The starting design was a helical minibinder of 84 residues, set against an HTH cro/C1-type domain-containing protein from unclassified Porticoccaceae. All structures and outcomes described here came from computer prediction, and none was tested experimentally.

Target sequence: MTTKLSRKSSKNPSQKQSKKPSKMTTAGQALLDDVLAIKAGASAKTWSPEQLLVISVRKELHKTQPAFAKLLGIPVGTLRDWEQGRKQPDSAAVTLIKVAQRHPQVLEQLVA

Starting binder sequence: SIEELYEEYIERLEENPEDALSILNSAASKAAKRLIGSDDPRDGLAYLAFDLAKDRVEEADDDEDRDELIDNIIEILRYVKDNQ

Structure prediction before any mutation:
């Protein structure tokens, strides 16, 4: 005769396997549409690494194009050309953008 | 690897959805650093996916279900990771 104190069961099994897809919000659908368009169409589109770097650093620093151009010491039209891909920053400008990304205080002190 | 980048930030989003803006900003920054010297479309896609997701969370209005949006983002990022 086996004395088993308690039978521990009848708990809900872990639901890791039955996670349902969430409902798609309007913003979620817009993101999905953008991502699918990039995969399907923009795989042939070339985004310059320098173009993406310039845009991403400016957004990371929360600066408008005029404010970022001032930080870099360049005309705002030049910055707009870089972001639209009409012109490419040279290697010195790329280095300056990398400095802005990693050490924005240094540039703010120099150009202020 | 790019797959590890997706996995790391998906896990962070699942564990800390309240920090989604900070998490997605960090993911976009890491993906942008990979773009330096890269012509791989997958690196560009990763950057854009994280940055666009960040923009959507940042722009969500009061009527948008933020928790549901973050779940949408996690599902989309997982889809992109699995369908490279």
């Amino acid at each position: 005769m086996t004395t088993k104190l308690s039978r521990k069961s009848s708990k809900n099994p872990s639901q890791k396997q039955s996670k349902k897809p969430s409902k798609m919000t309007t913003a979620g659908q817009a993101l999905l549409d953008d991502v699918l368009a990039i995969k399907a169409g923009a795989s042939a589109k070339t985004w310059s690494p320098e173009q993406l770097l310039v845009i991403s650093v400016r957004k990371e620093l929360h600066k408008t194009q005029p404010a970022f151009a001032k930080l870099l010491g360049i005309p705002v039209g030049t910055l707009r050309d870089w972001e639209q891909g009409r012109k490419q920053p040279d290697s010195a400008a790329v280095t300056l953008i990398k400095v802005a990304q990693r050490h924005p205080q240094v540039l703010e002190q120099l150009v202020a | 690897s790019i797959e590890e980048l997706y996995e790391e930030y998906i896990e962070r989003l699942e564990e800390n959805p309240e920090d989604a803006l900070s998490i997605l900003n960090s993911a976009a920054s890491k993906a942008a650093k990979r773009l330096i010297g890269s012509d791989d479309p997958r690196d560009g896609l990763a950057y854009l996916a994280f940055d666009l997701a960040k923009d959507r969370v940042e722009e969500a209005d009061d009527d948008e279900d933020r928790d549901e949006l973050i779940d949408n983002i996690i599902e989309i990022l997982r889809y992109v990771k699995d369908n490279q």

The binder's third and fourth helices lay against the target helix containing Ala27 to Lys39. Binder Leu45, Leu48 and Ile76 supplied nonpolar contacts, while Arg56 and Asp51 formed salt bridges with target Asp34 and Lys59, respectively. Binder Asn72 hydrogen-bonded to the target loop around Thr25. Each new design was made from, and compared with, the best one so far, called the parent sequence.

## Design 1: positions 48 and 51

Leu48→Lys with Asp51→Tyr gave a predicted loss, and the binder could not be placed reliably. Its Leu48 had rested against target Ile38 and Leu52, and its Asp51 had paired with target Lys59. Putting a charge at a nonpolar contact or removing the salt bridge could each have been responsible.

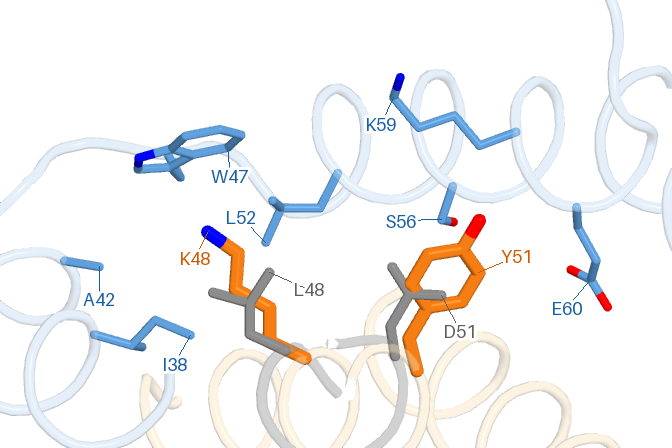
Leu48→Lys and Asp51→Tyr (old side chains gray, new ones orange), with target residues including Ile38, Leu52 and Lys59 in blue. Throughout, dashed lines are the polar contacts of just the one model drawn; some don't hold up in repeat predictions, and the text doesn't count them.

## Design 2: position 56

Predicted affinity was lower with Arg56→Ala, and the pose became uncertain. The arginine had lain along target Ala27 and Ala30 and formed a salt bridge with Asp34. Alanine has neither the reach nor the charge to do the same.

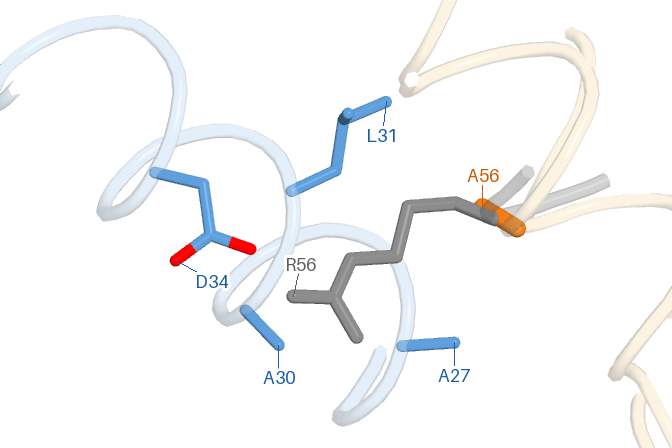
Arg56→Ala beside target Ala27, Ala30, Leu31 and Asp34.

## Design 3: position 56

Arg56→Leu brought a large predicted loss, again without a dependable pose. Leucine offers more nonpolar surface than alanine but still cannot pair with target Asp34, so arginine's charge probably mattered. The contacts did not explain why leucine fared worse than alanine.

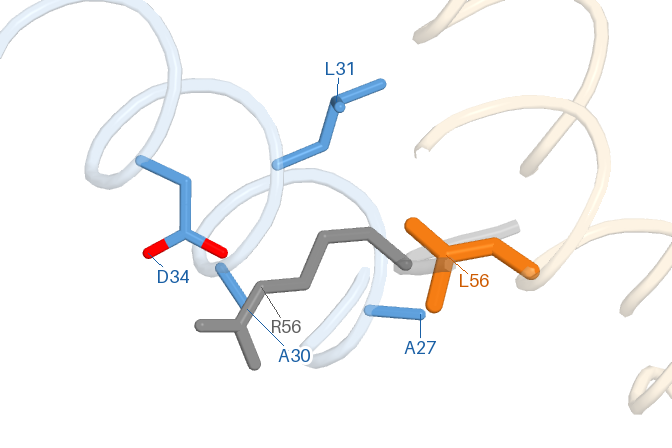
Arg56→Leu with target Ala27, Ala30, Leu31 and Asp34.

## Design 4: positions 25, 48 and 72

Together, Asn25→Asp, Leu48→Glu and Asn72→Asp produced a predicted gain and became part of the parent sequence. Binder position 25, previously without a stable contact, formed a salt bridge with target Lys59. Glu48 kept Ile38 as a target neighbor, exchanged Leu52 for Trp47 and paired with Lys45. Asp72 retained hydrogen bonds to target Thr25 but gave up those to Ser22 and Lys23.

The pose shifted too, bringing binder Leu35 against target Trp47 and binder Pro41 against target Ala42 and Ser43. Added negative charge plausibly suited this lysine-rich surface, though no single replacement could be credited.

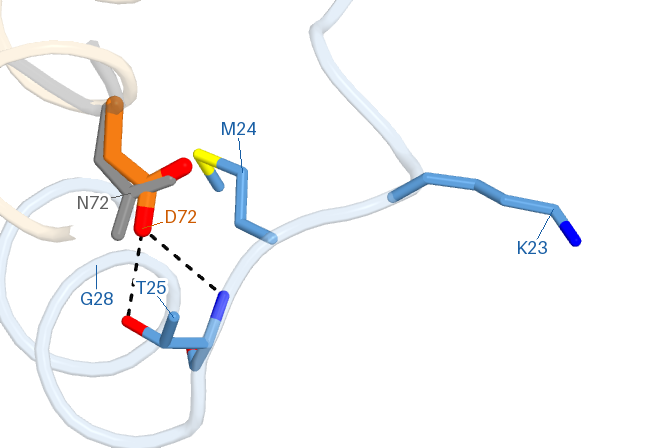
Asn72→Asp near target Met24, Thr25 and Gly28, with the old binder laid onto the new pose.

## Design 5: position 58

Glu58→Leu left predicted affinity essentially unchanged and was not kept. Neither side chain made lasting contact with the target, which probably explains why exchanging a charge for a nonpolar group mattered so little.

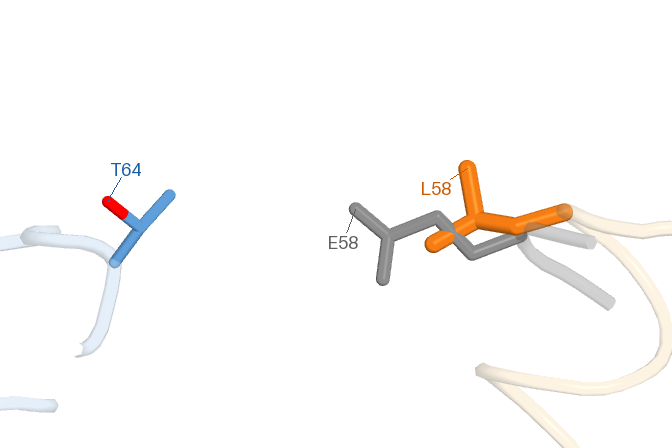
Glu58→Leu with target Thr64.

## Design 6: positions 35, 73 and 79

With Leu35→Glu, Ile73→Val and Tyr79→Lys, predicted affinity was much lower, and no trustworthy pose emerged. Binder Leu35 had touched target Trp47 and Leu52, Ile73 had met target Leu31, and Tyr79 had lain along the target loop from Ser18 to Pro21. Two of these side chains became charged and the third shrank. Lysine may also have been repelled by target Lys19 and Lys20, but the effects could not be separated.

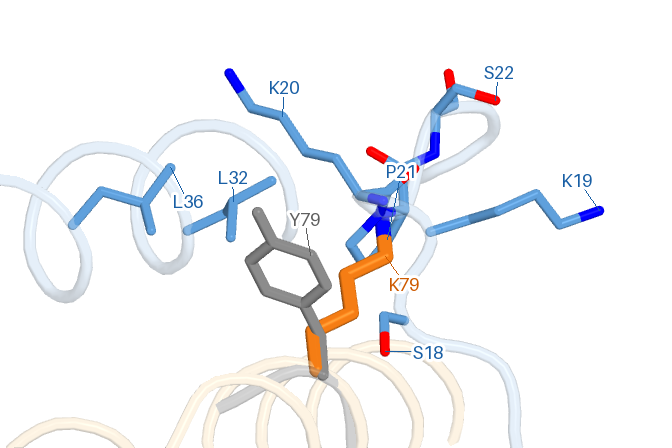
Tyr79→Lys near target Ser18 to Ser22, Leu32 and Leu36, with the variant laid onto the earlier design's pose.

## Design 7: positions 7, 51 and 76

The combination of Glu7→Ala, Asp51→Gly and Ile76→Val was a predicted loss. Binder Glu7 had only grazed target Lys16, so the other two were likelier causes. Glycine gave up the salt bridge to target Lys59 and also tends to destabilize helices. Valine, one carbon smaller than isoleucine, still touched target Met24, Leu31 and Leu32 but no longer reached Val35.

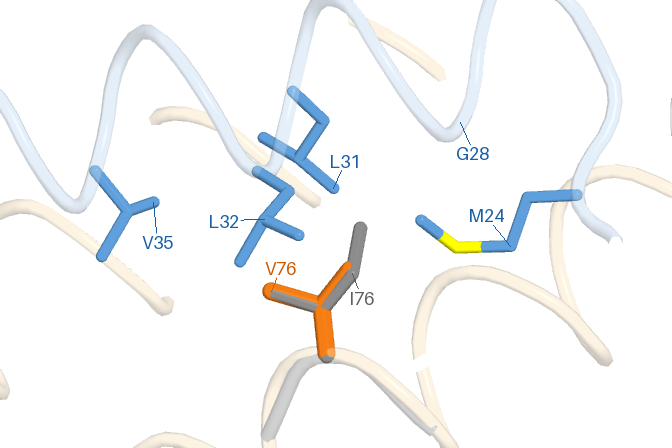
Ile76→Val among target Met24, Leu31, Leu32 and Val35, with the old binder laid onto the new pose.

## Design 8: positions 28 and 47

Ala28→Tyr and Tyr47→Ile lowered predicted affinity. Where alanine had hardly reached the target, binder Tyr28 met its Ile55 and hydrogen-bonded to its Glu83 and Gln84. However, binder Ile47 kept only target Trp47, whereas the tyrosine had also covered Ile55. Binder Asp25 switched from target Lys59 to Arg58, and binder Pro41 lost its contacts. The new interactions may have come at the expense of the existing fit.

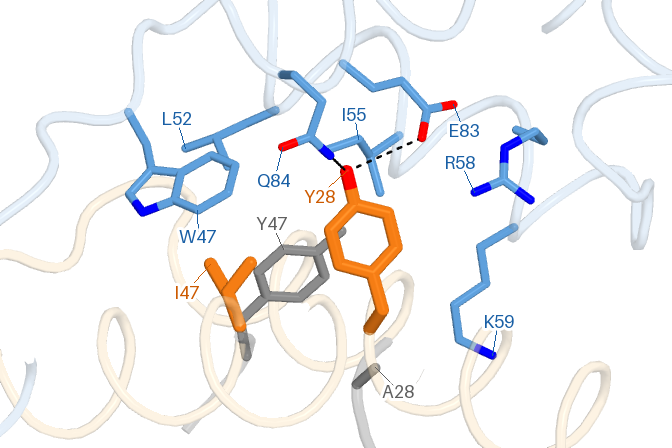
Ala28→Tyr and Tyr47→Ile with target Trp47, Ile55, Lys59, Glu83 and Gln84.

## Design 9: positions 36 and 60

Predicted affinity was higher with Ile36→Val and Ala60→Gln, and both entered the parent sequence. Binder Ile36 had sat against target Leu52, while valine only brushed Leu52 and Ser56. Gln60, in a binder loop, made a faint new contact with target Ala27, and binder Asn83 lost a hydrogen bond to the backbone of target Ser18. These changes offered no clear explanation for the gain.

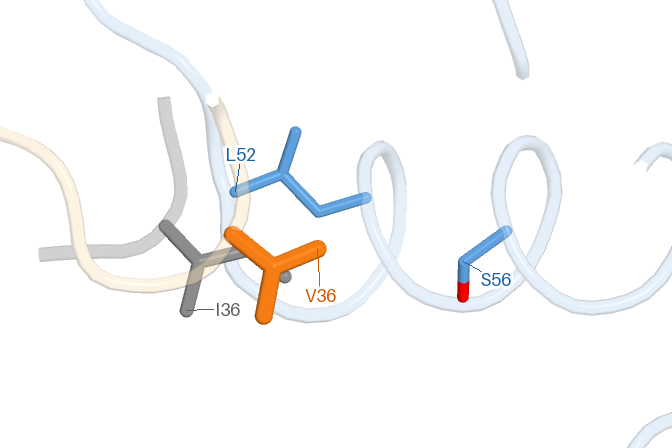
Ile36→Val beside target Leu52 and Ser56.

## Design 10: position 72

A large predicted loss followed Asp72→Lys, and the binder's placement became unreliable. The aspartate had fitted against target Met24 and Gly28 while hydrogen-bonding to Thr25, including its backbone. Asparagine had made similar bonds. Both are short and can accept hydrogen bonds, so the long, positive lysine side chain, which cannot accept them, was probably a poor match.

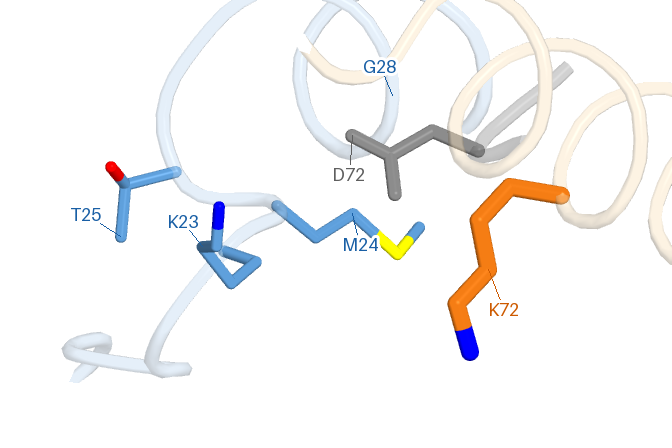
Asp72→Lys with target Lys23, Met24, Thr25 and Gly28.

## Design 11: position 48

Glu48→Arg made predicted affinity much lower. Like glutamate, arginine touched target Ile38 and Trp47, but it placed a positive charge near target Lys45. Elsewhere, binder Asp25 lost its salt bridge to target Lys59, and binder Pro41 and Ile76 lost target Ser43 and Val35, respectively. Repulsion or extra bulk may have unsettled the wider interface.

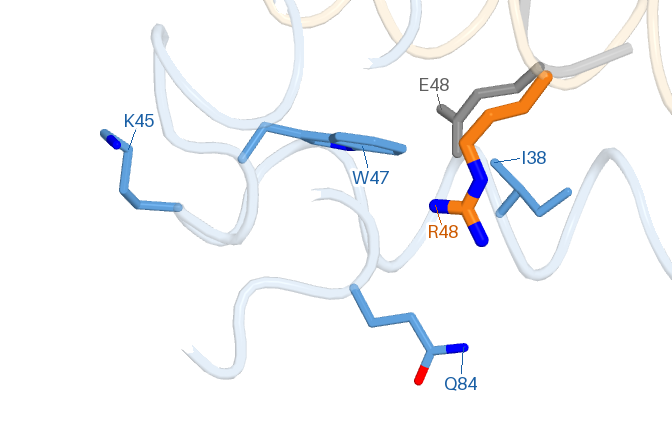
Glu48→Arg near target Ile38, Lys45, Trp47 and Gln84.

## Design 12: positions 45 and 75

Pairing Leu45→Asn with Glu75→Leu led to a large predicted loss. Binder Leu45 had nestled against target Ile38 and Lys39, which the polar asparagine scarcely reached. Position 75 kept its contact with target Pro21, while binder Ile76 lost target Val35. Weaker packing at position 45 was the more visible explanation, although removing an acid near the lysine-rich target loop could have contributed.

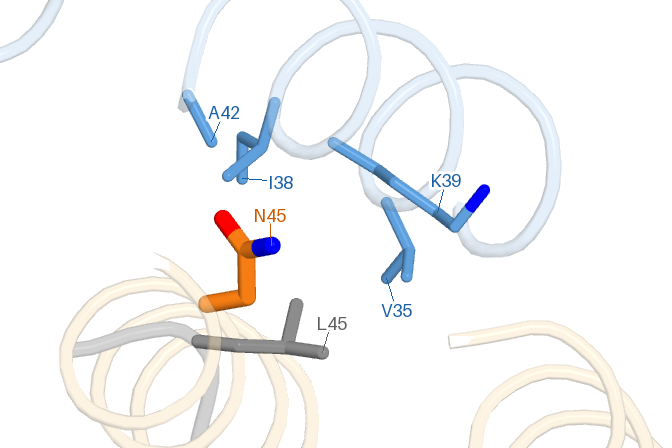
Leu45→Asn with target Val35, Ile38, Lys39 and Ala42.

## Design 13: positions 29 and 48

Predicted affinity was far lower for Ser29→Phe with Glu48→Tyr. Binder Phe29 kept serine's contact with target Lys59 and added Glu60, and Tyr48 still met target Ile38 and Trp47. Yet binder Pro41 came away from target Ala42 and Ser43, and binder Ile76 from target Val35. Either ring may have been too bulky, and a negative charge near target Lys45 was also gone.

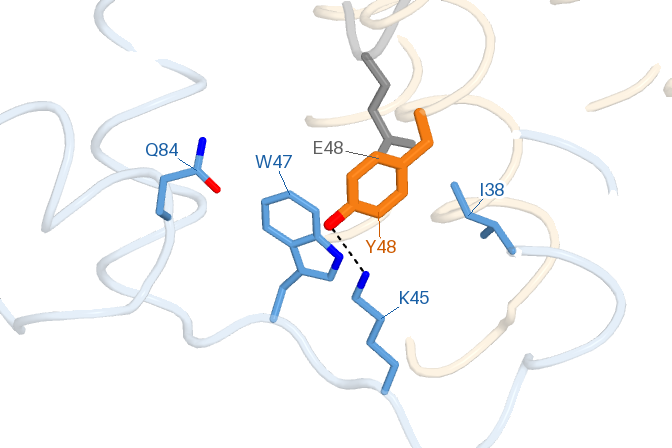
Glu48→Tyr beside target Ile38, Lys45, Trp47 and Gln84.

## Design 14: positions 48 and 56

Glu48→Asp plus Arg56→His resulted in a predicted loss. The shorter acid formed a salt bridge with target Lys45 and kept Ile38 but lost Trp47. Histidine, shorter than arginine and mostly uncharged, touched target Leu31 and no longer paired with Asp34. This agreed with the earlier losses at binder position 56, though either replacement could have contributed.

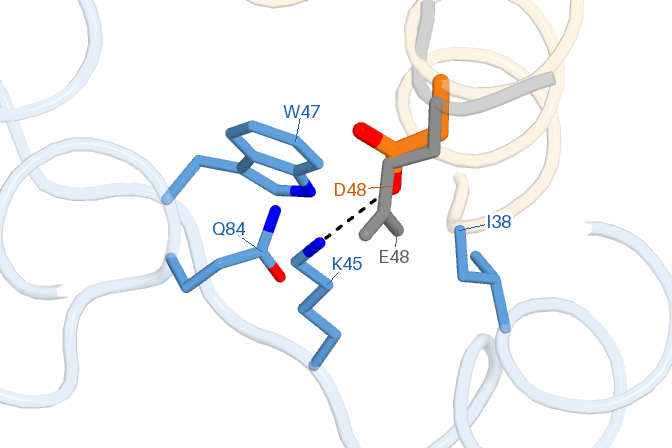
Glu48→Asp with target Ile38, Lys45, Trp47 and Gln84.

## Design 15: position 32

Ala32→Leu yielded a predicted gain and joined the parent sequence. The alanine, on the binder's second helix, had only just reached target Ile55. Leucine lay against Ile55, Ser56 and Lys59, and no contacts were lost elsewhere. It probably filled spare room beside the target helix, burying more nonpolar surface.

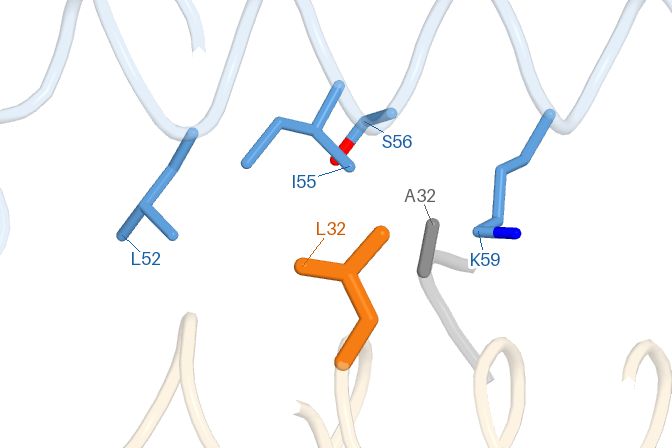
Ala32→Leu near target Leu52, Ile55, Ser56 and Lys59.

## Design 16: positions 51, 52 and 79

For Asp51→Lys, Leu52→Arg and Tyr79→His, predicted affinity was lower. Binder Lys51 gave up the salt bridge to target Lys59. Binder Arg52 traded leucine's contact with target Leu31 for a salt bridge to Asp34, a contact with Ile38 and a hydrogen bond to Gln84. Binder His79 only skimmed target Leu36, whereas tyrosine had covered it along with Lys19 to Pro21. The new polar contacts apparently did not make up for what was lost.

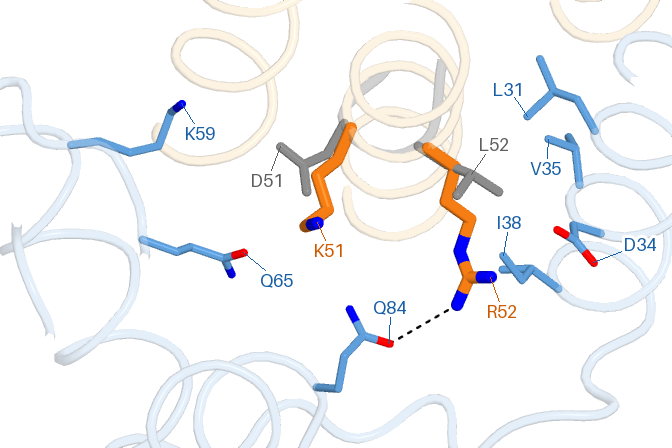
Leu52→Arg and Asp51→Lys with target Leu31, Asp34, Ile38, Lys59 and Gln84.

## The resulting binder

Design 15 was the best overall, carrying Asn25→Asp, Ala32→Leu, Ile36→Val, Leu48→Glu, Ala60→Gln and Asn72→Asp. Its interface was modelled with confidence, and its predicted affinity was much higher than that of the starting design.

Final binder sequence: SIEELYEEYIERLEENPEDALSILDSAASKALKRLVGSDDPRDGLAYEAFDLAKDRVEEQDDDEDRDELIDDIIEILRYVKDNQ

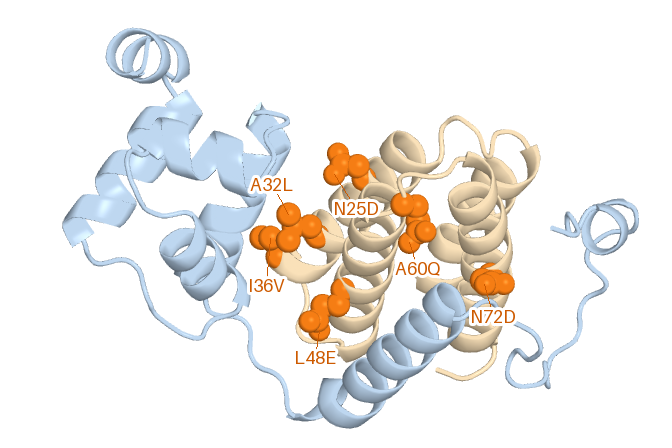
The whole final complex, with the target pale blue, the binder pale orange and side chains that differ from the start as orange spheres.

## What the predictions favor

The predictions favor nonpolar coverage of two target helices. Binder Leu45, Leu52, Ile73 and Ile76 covered the face bearing target Leu31, Val35 and Ile38. Binder Leu32, Leu35 and Tyr47 covered the patch around target Trp47, Leu52 and Ile55, and binder Tyr79 lay along the loop around target Pro21. Of these, only leucine at 32 was supported by a single replacement.

Around that core, they favor acids at binder positions 25 and 51 facing target Lys59, glutamate at 48 near target Lys45, and arginine at 56 facing target Asp34. Position 72 appears to need a short hydrogen-bond acceptor for target Thr25.

Single replacements argue against arginine at binder position 48, lysine at 72, and alanine or leucine at 56. Combined replacements argue more tentatively against removing the acid at 51, shrinking the core side chains or making them polar, and adding aromatic bulk at 28, 29 or 48. New contacts that came with the loss of established ones often accompanied lower predicted affinity.